# Shaping a helical minibinder against an ABM domain

The target, an ABM domain-containing protein from Sphingomonadales: MADKGFAVLYRWTIEPGHETQFVERWKETTGELRDLHGGLGSCLTREAGGDYVAFARWPSREVRDRAMEQRVTSERPAYVLSFTQTELAVETDMLVPVKGKD

The starting design, a 91-residue minibinder: GEEILQALRRGLRRARRAKNKEDFTLEELLELLREVRRLVEESDEIDNPREIRFAIFALFREIRKLGFSEEEIEQLRQEAIQILEVLAQFN

The two are predicted to dock like this:
Amino acid sequence: MADKGFAVLYRWTIEPGHETQFVERWKETTGELRDLHGGLGSCLTREAGGDYVAFARWPSREVRDRAMEQRVTSERPAYVLSFTQTELAVETDMLVPVKGKD
Amino acid sequence: GEEILQALRRGLRRARRAKNKEDFTLEELLELLREVRRLVEESDEIDNPREIRFAIFALFREIRKLGFSEEEIEQLRQEAIQILEVLAQFN
């Protein structure tokens, strides 16, 4: 078993007052990726400075690339003030599933 | 959107009861998704597009347990993607 996986780290700065809207849209996007496009899920967090950070897992870069081609896309909402992503090769994975799978 | 959501929820309950793809066949699932697509395309307004999206996601989590091949899952995925494309108009 040589494939350790692929991951993407995301960061968003969201216009104050649009946090709920952002989180709900994030859930819709993540659900599509996980349930229709082979994603292994993601965890959305918020750092002390207010930015959102998410860690998304994929079986491989190839699966994620296909997902990006096939997913339903829309324009980035105006309330997203900044967005970055970093592609990562998974070195090892010792995560424990969170109860409820939200 | 209530008619659409009810169709998906009936399908979801059936998928949860099914033991395998003989209990809820590819043809029956395609028929369900095509019916949902038709209903979405015929709608002038949909009040609950988020709920419909999440019902589709839940259905796929159950479908993957029924033993469909990758090729069969691909057919179902393509129908679902078409539904999601139309639903994006109502956000």

The site centred on a helical stretch of the target, where acidic Glu28, Glu32 and Asp35 surrounded tiny Gly31 and lay beside hydrophobic Leu36. His37 and the region around Gln70 adjoined it. The binder faced this surface with helices 3 and 4.

All structures and binding effects here came from computation, not measurement. Each round made replacements in the working design, the best binder up to that point.

## Round 1: F54W+R64K

On helix 3, Phe54 rested against target Lys27 and Glu28, while Arg64 hydrogen-bonded to the backbone of target Asp35. The variant's predicted binding was judged better, and it became the working design.

Trp54 kept the same partners with a broader ring. Lys64 reached the backbone of target Arg34 as well as Asp35, and leaned on the latter. Either change could have improved the fit.

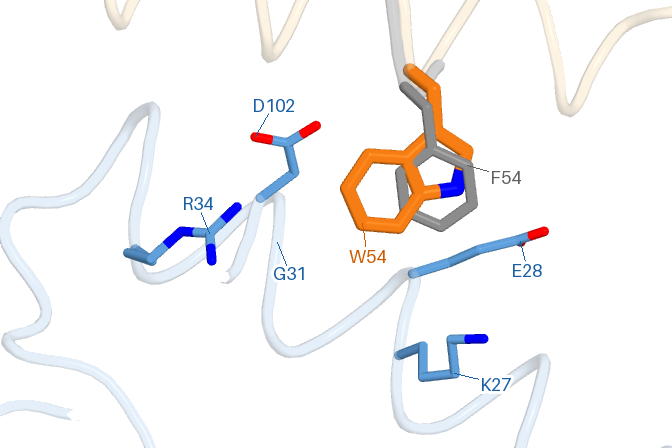
F54W near target Lys27, Glu28 and Gly31, with the old side chain gray, the new one orange and target residues blue. The close-ups each come from a single predicted structure, whose polar contacts are dashed; a bond that most other predictions lack is treated as absent in the text.

## Round 2: F57M+E74D

Phe57 covered target Gly31, Glu32 and Asp35, and Glu74, on helix 4, formed a salt bridge with target Arg66. The prediction was that this variant may well bind far less tightly than the working design.

No reliable binding arrangement emerged. Glycine leaves room for a flat ring to lie against a helix, a role that flexible methionine may have filled poorly, although the shorter acid could also have contributed.

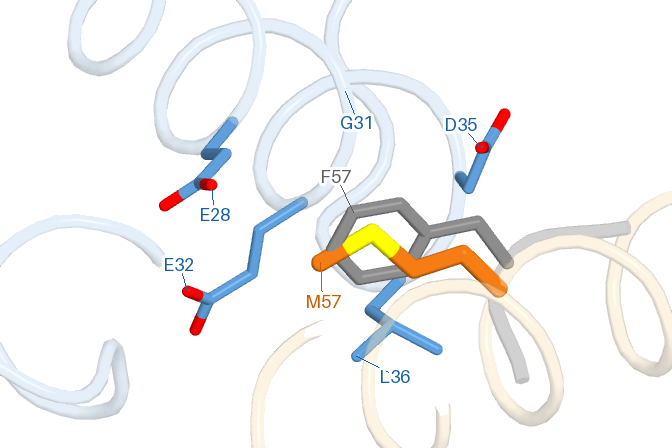
F57M beside target Gly31, Glu32 and Asp35.

## Round 3: E74D+A88Q

The Glu74 salt bridge partner was again target Arg66, and Ala88, farther along helix 4, only grazed target Val72. Were the binder to take on both replacements, the predicted result would be improved binding. Both were carried forward.

Asp74 kept the salt bridge, Gln88 hydrogen-bonded to the backbone of target Thr73, and binder Glu85 met target Val72. Glutamine's longer reach plausibly extended the interface. Aspartate's acceptability here also cast suspicion on Met57 in round 2.

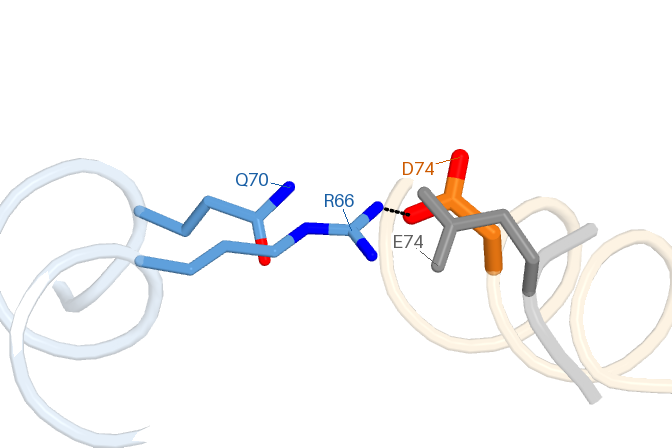
E74D near target Arg66 and Gln70.

## Round 4: F60L+L84K

Phe60 touched target Leu36, and Leu84 sat against target Glu32 and Val72. Compared with the working design, computed binding was far worse.

The complex could not be modelled with confidence. Shrinking one hydrophobic side chain and putting a charge on the other may have disrupted the nonpolar centre of the interface.

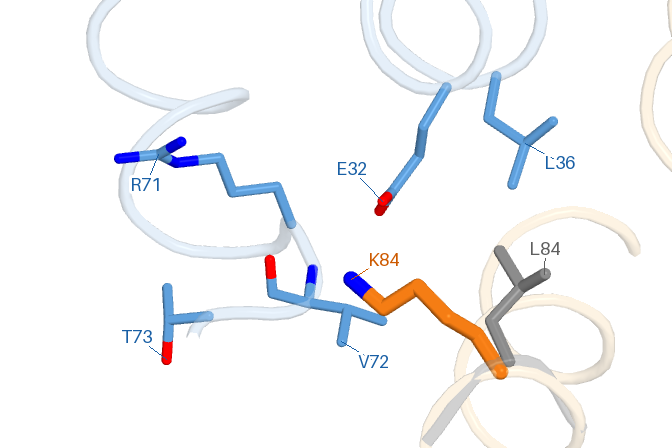
L84K, overlaid on the earlier design's pose, near target Glu32, Leu36 and Val72.

## Round 5: R50M+F57W

Arg50, on helix 3, formed salt bridges with target Glu24 and Glu28. Phe57 lay along the target helix from Glu28 to Leu36. This variant was expected to bind much more weakly.

No dependable pose was found. Methionine gave up the charge pairing, and tryptophan may have been too bulky for the space over target Gly31.

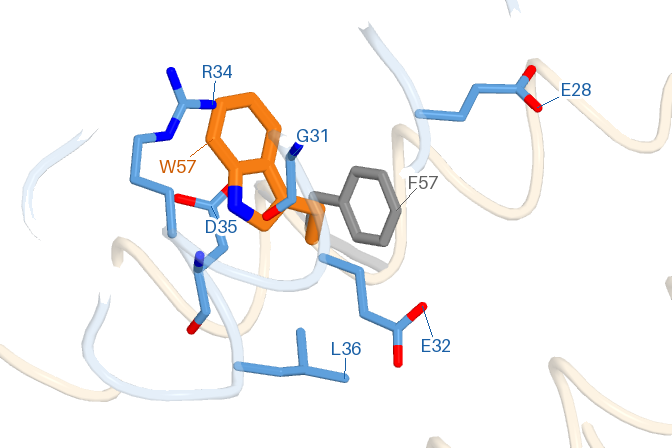
F57W, overlaid on the earlier design's pose, near target Gly31, Glu32 and Asp35.

## Round 6: R50K+F60Y

These replacements concerned Arg50, paired with target Glu24 and Glu28, and Phe60, against target Leu36. Adopting them would bring a large predicted loss of binding.

Lys50 touched target Glu28 but made no salt bridge. Tyr60 contacted target Asp35 and Leu36, while binder Lys64 lost its bond to the target Arg34 backbone. Poorer charge pairing or an awkwardly placed hydroxyl could have been responsible.

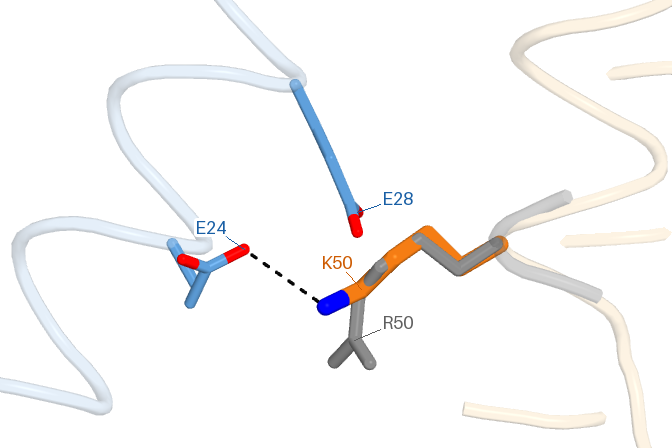
R50K near target Glu24 and Glu28.

## Round 7: R53Y+I81N

Arg53, on helix 3, lay against target Glu28 and formed a salt bridge with it. Ile81, on helix 4, contacted target His37 and Gln70. Modelled binding was judged far worse.

The binder shifted. Tyr53 hydrogen-bonded to target Glu32 and His37, and Asn81 made a backbone hydrogen bond with target Gln70, but binder Arg50 left target Glu28 and Trp54 left target Lys27 and Gly31. The new bonds apparently did not repay the displacement.

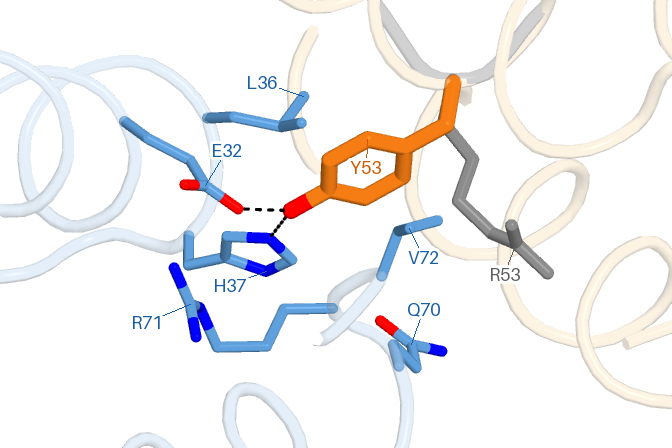
R53Y, with the old binder overlaid on the new pose, near target Glu32, His37 and Val72.

## Round 8: R53G+D74Y

Arg53 paired with target Glu28, and Asp74 with target Arg66. The modelling suggested that this variant may well bind far less tightly.

Gly53 made no lasting contact, and Tyr74 merely brushed target Gln70. Losing charge pairs on both helices was a likely cause, and glycine also tends to destabilize helices.

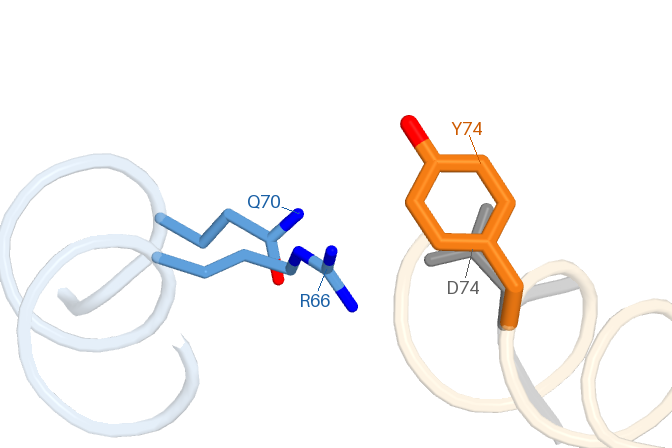
D74Y near target Arg66 and Gln70.

## Round 9: L39M+F57Y

Leu39, on helix 2, had no regular target contact. Phe57 spanned target Glu28, Gly31, Glu32, Asp35 and Leu36. With these replacements, binding was predicted to improve, and the variant became the working design.

Tyr57 stayed over target Gly31 and its neighbours and added a hydrogen bond to the target Glu28 backbone. A single ring with a polar tip seemed to suit this spot. Met39 also stayed off the target, although an indirect contribution remained possible.

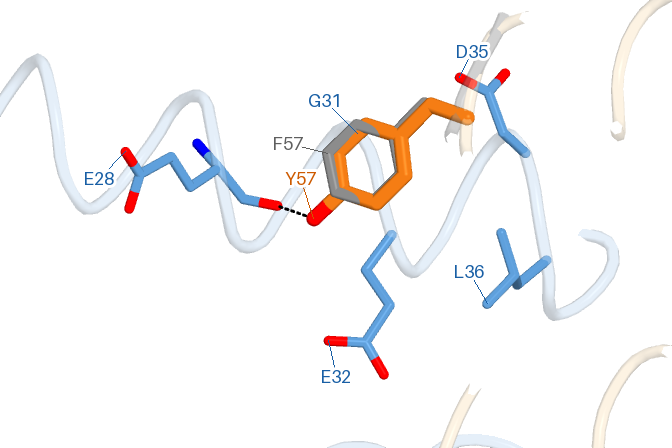
F57Y beside target Glu28, Gly31 and Asp35.

## Round 10: W54F+R77V

Trp54 covered target Lys27, Glu28 and Gly31. Arg77, on helix 4, hydrogen-bonded to the target Leu36 backbone and rested on target His37. Against the working design, predicted binding was worse.

Phe54 no longer reached target Gly31. Val77 touched target Leu36 but could not donate a side-chain hydrogen bond. Either loss could have mattered.

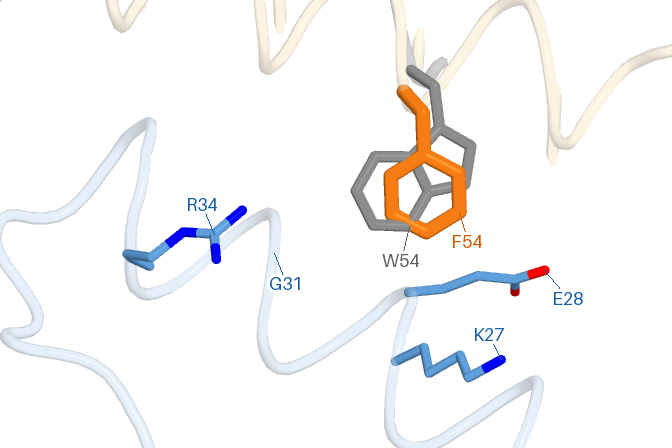
W54F near target Lys27, Glu28 and Gly31.

## Round 11: R61L+R77E

Arg61, on helix 3, formed a salt bridge with target Asp35, despite the like charge of target Arg34 nearby. Arg77 engaged target Leu36 and His37. This variant was expected to bind far less tightly.

It yielded no trustworthy complex. Leucine could not pair with the aspartate, and glutamate probably suited a backbone carbonyl poorly, since both accept hydrogen bonds.

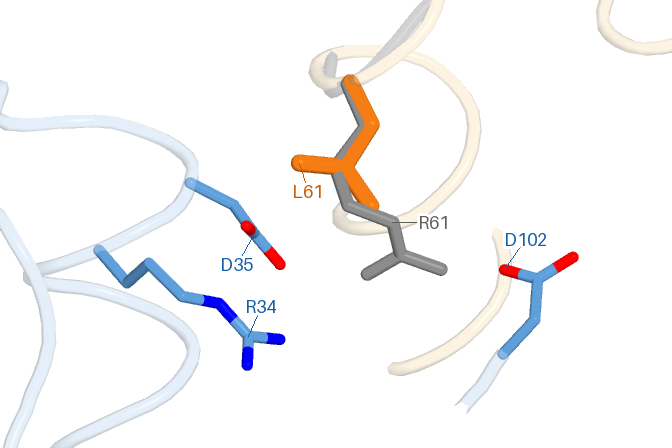
R61L, overlaid on the earlier design's pose, near target Arg34 and Asp35.

## Round 12: R61H+A80R

Arg61 paired with target Asp35, while Ala80, on helix 4, lightly touched target Leu36. Taking on these replacements would mean a large computed loss of binding.

The binder's placement was uncertain. Histidine, shorter and mostly neutral, was probably a poor substitute for arginine, and Arg80 may have crowded target Leu36.

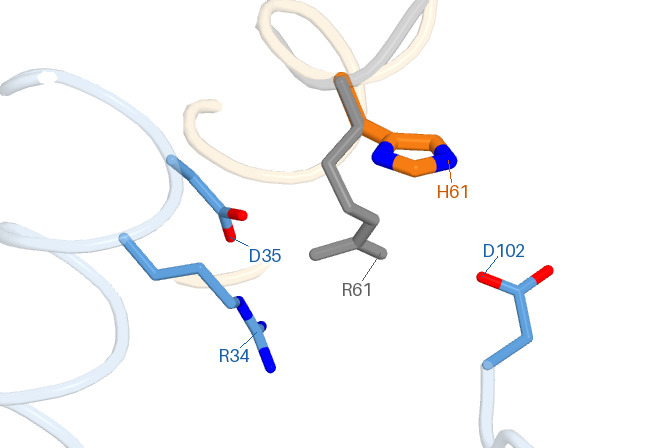
R61H, overlaid on the earlier design's pose, near target Arg34 and Asp35.

## Round 13: D74Q+I81R

In the working design, Asp74 now hydrogen-bonded to target Gln70, and Ile81 lay against target His37 and Gln70. Predicted binding was judged worse.

Gln74 kept the hydrogen bond. Arg81 bonded to the target Gln70 backbone but left His37. As in round 7, a polar contact may have been a poor trade for isoleucine's packing, though the lost charge at position 74 offered another explanation.

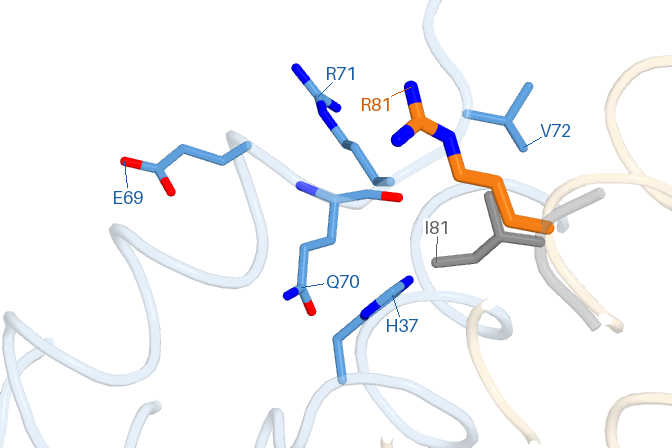
I81R near target His37 and Gln70.

## Round 14: G1S+R77V

Gly1, at the binder's terminus, made no consistent target contact, whereas Arg77 held the target Leu36 backbone and touched His37. By prediction, this variant may well bind less tightly.

Ser1 remained out of contact, and Val77 again only leaned on target Leu36. Together with round 10, this pointed to the loss of arginine's reach and hydrogen bond as the likely cost.

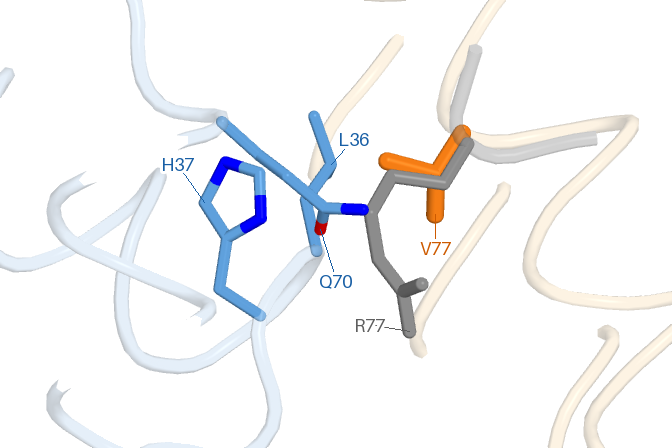
R77V near target Leu36 and His37.

## Round 15: Y57F+R77V

Tyr57 and Arg77 hydrogen-bonded to the target backbone at Glu28 and Leu36, respectively. Were both replaced, the expected result would be a large loss of binding.

Phe57 still covered the target helix and Val77 touched target Leu36, but both hydrogen bonds were gone. The drop exceeded that of round 14, suggesting that the tyrosine hydroxyl mattered.

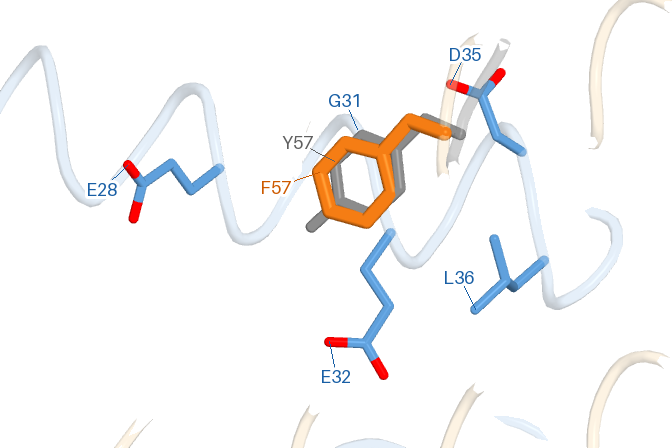
Y57F beside target Glu28, Gly31 and Asp35.

## Round 16: Y57L+R61H

Tyr57 lay over target Gly31 and bonded to the Glu28 backbone, while Arg61 paired with target Asp35. The variant's computed binding was far worse.

Leu57 retained the packing partners without the hydrogen bond, and His61 scarcely reached target Asp35. Binder Lys64 gained contacts with that aspartate, but these apparently could not compensate.

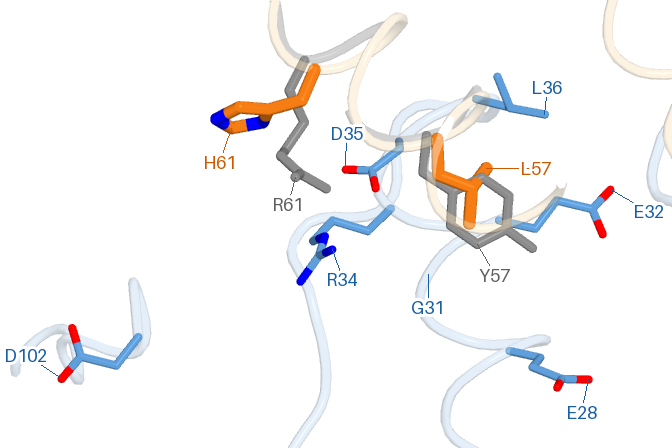
Y57L+R61H near target Glu28, Gly31 and Asp35.

## Round 17: A80E+L84F

Ala80 just reached target Leu36, and Leu84 fitted against target Glu32 and Val72. This variant was predicted to bind much less tightly.

No convincing pose resulted. Glutamate brought charge next to a hydrophobic residue on an already acidic surface, and phenylalanine may have overfilled leucine's space.

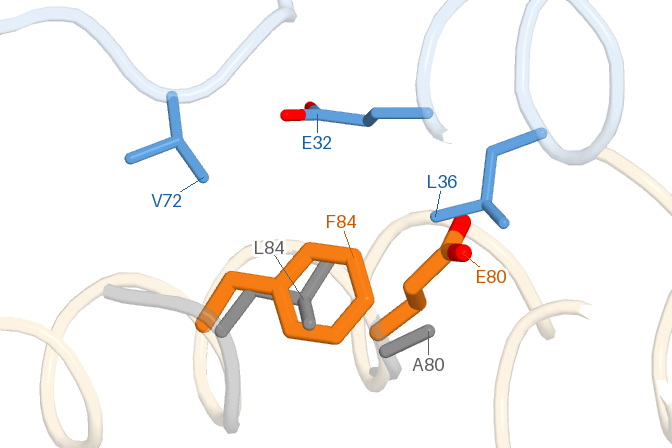
A80E+L84F, overlaid on the earlier design's pose, near target Glu32, Leu36 and Val72.

## Round 18: E62Q+D74E

Glu62, on helix 3, had no persistent target partner, and Asp74 hydrogen-bonded to target Gln70. Making both replacements would bring a predicted loss of binding.

Gln62 stayed clear of the target. Glu74 formed a salt bridge with target Arg66, but binder Arg77 lost contact with target His37, and Ile81 with target Gln70. The longer acid may have unsettled helix 4's fit.

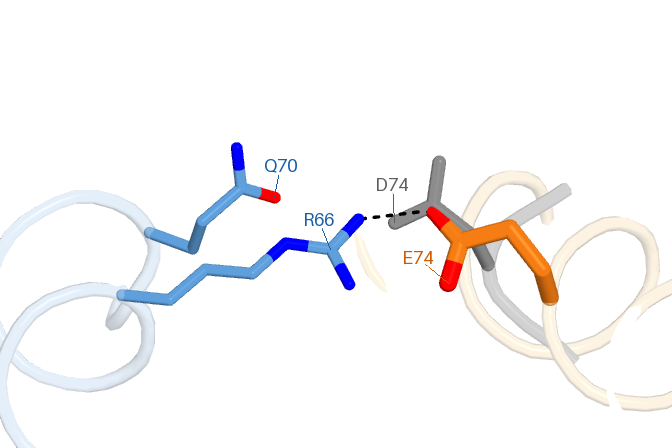
D74E near target Arg66 and Gln70.

## Round 19: R50K+D74Y

Arg50 paired with target Glu28, and Asp74 bonded to target Gln70. Modelled binding was judged far worse than the working design's.

Lys50 paired with target Glu24 instead, and Tyr74 hardly met target Gln70. Binder Trp54 gained a hydrogen bond to target Glu28 but left Lys27, and Tyr57 lost its backbone bond. Both replacements had appeared in earlier large losses, so either could have been at fault.

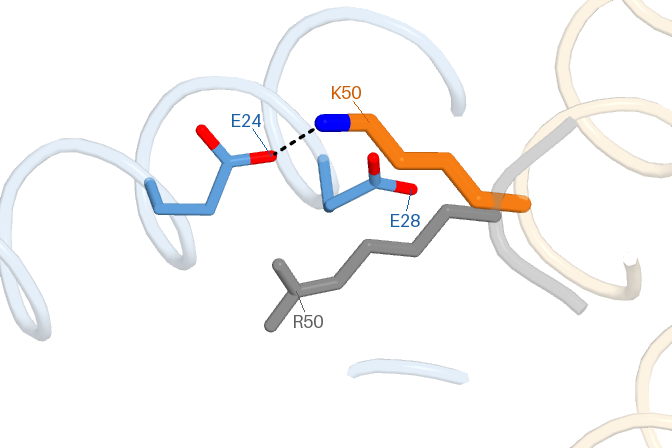
R50K near target Glu24 and Glu28.

## The final design

The best design came from round 9: GEEILQALRRGLRRARRAKNKEDFTLEELLELLREVRRMVEESDEIDNPREIRWAIYALFREIKKLGFSEEEIDQLRQEAIQILEVLQQFN

It carried L39M+F54W+F57Y+R64K+E74D+A88Q. Its interface was modelled confidently, and its predicted binding was far better than the starting design's.

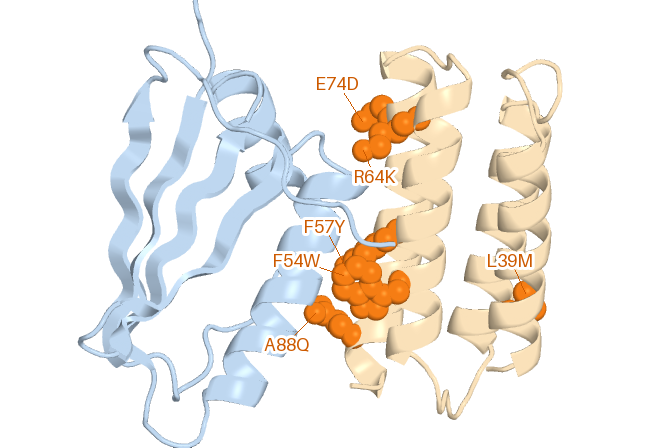
The final complex, with the target pale blue, the binder pale orange and side chains that differ from the start as orange spheres.

## What this target wants

Because replacements came in pairs, preferences at individual positions were inferred. On helix 3, the predictions favored arginines at binder positions 50, 53 and 61, facing target Glu28 and Asp35. They favored Trp54 and Tyr57 over target Gly31, with the tyrosine bonding to the backbone, along with Phe60 against target Leu36 and Lys64 at the target Arg34 backbone.

On helix 4, they favored a short acid at 74 near target Gln70, and long, hydrogen-bonding Arg77 at the target Leu36 backbone. Small Ala80 and aliphatic Ile81 and Leu84 suited the surface formed by target Leu36, His37 and Val72, while Gln88 reached the target Thr73 backbone.

The predictions argued against replacing these arginines, putting a non-aromatic or double-ring side chain at 57, placing tyrosine at 74, or adding charge or bulk at 80, 81 and 84. New polar contacts were not favored when they came at the expense of the existing fit.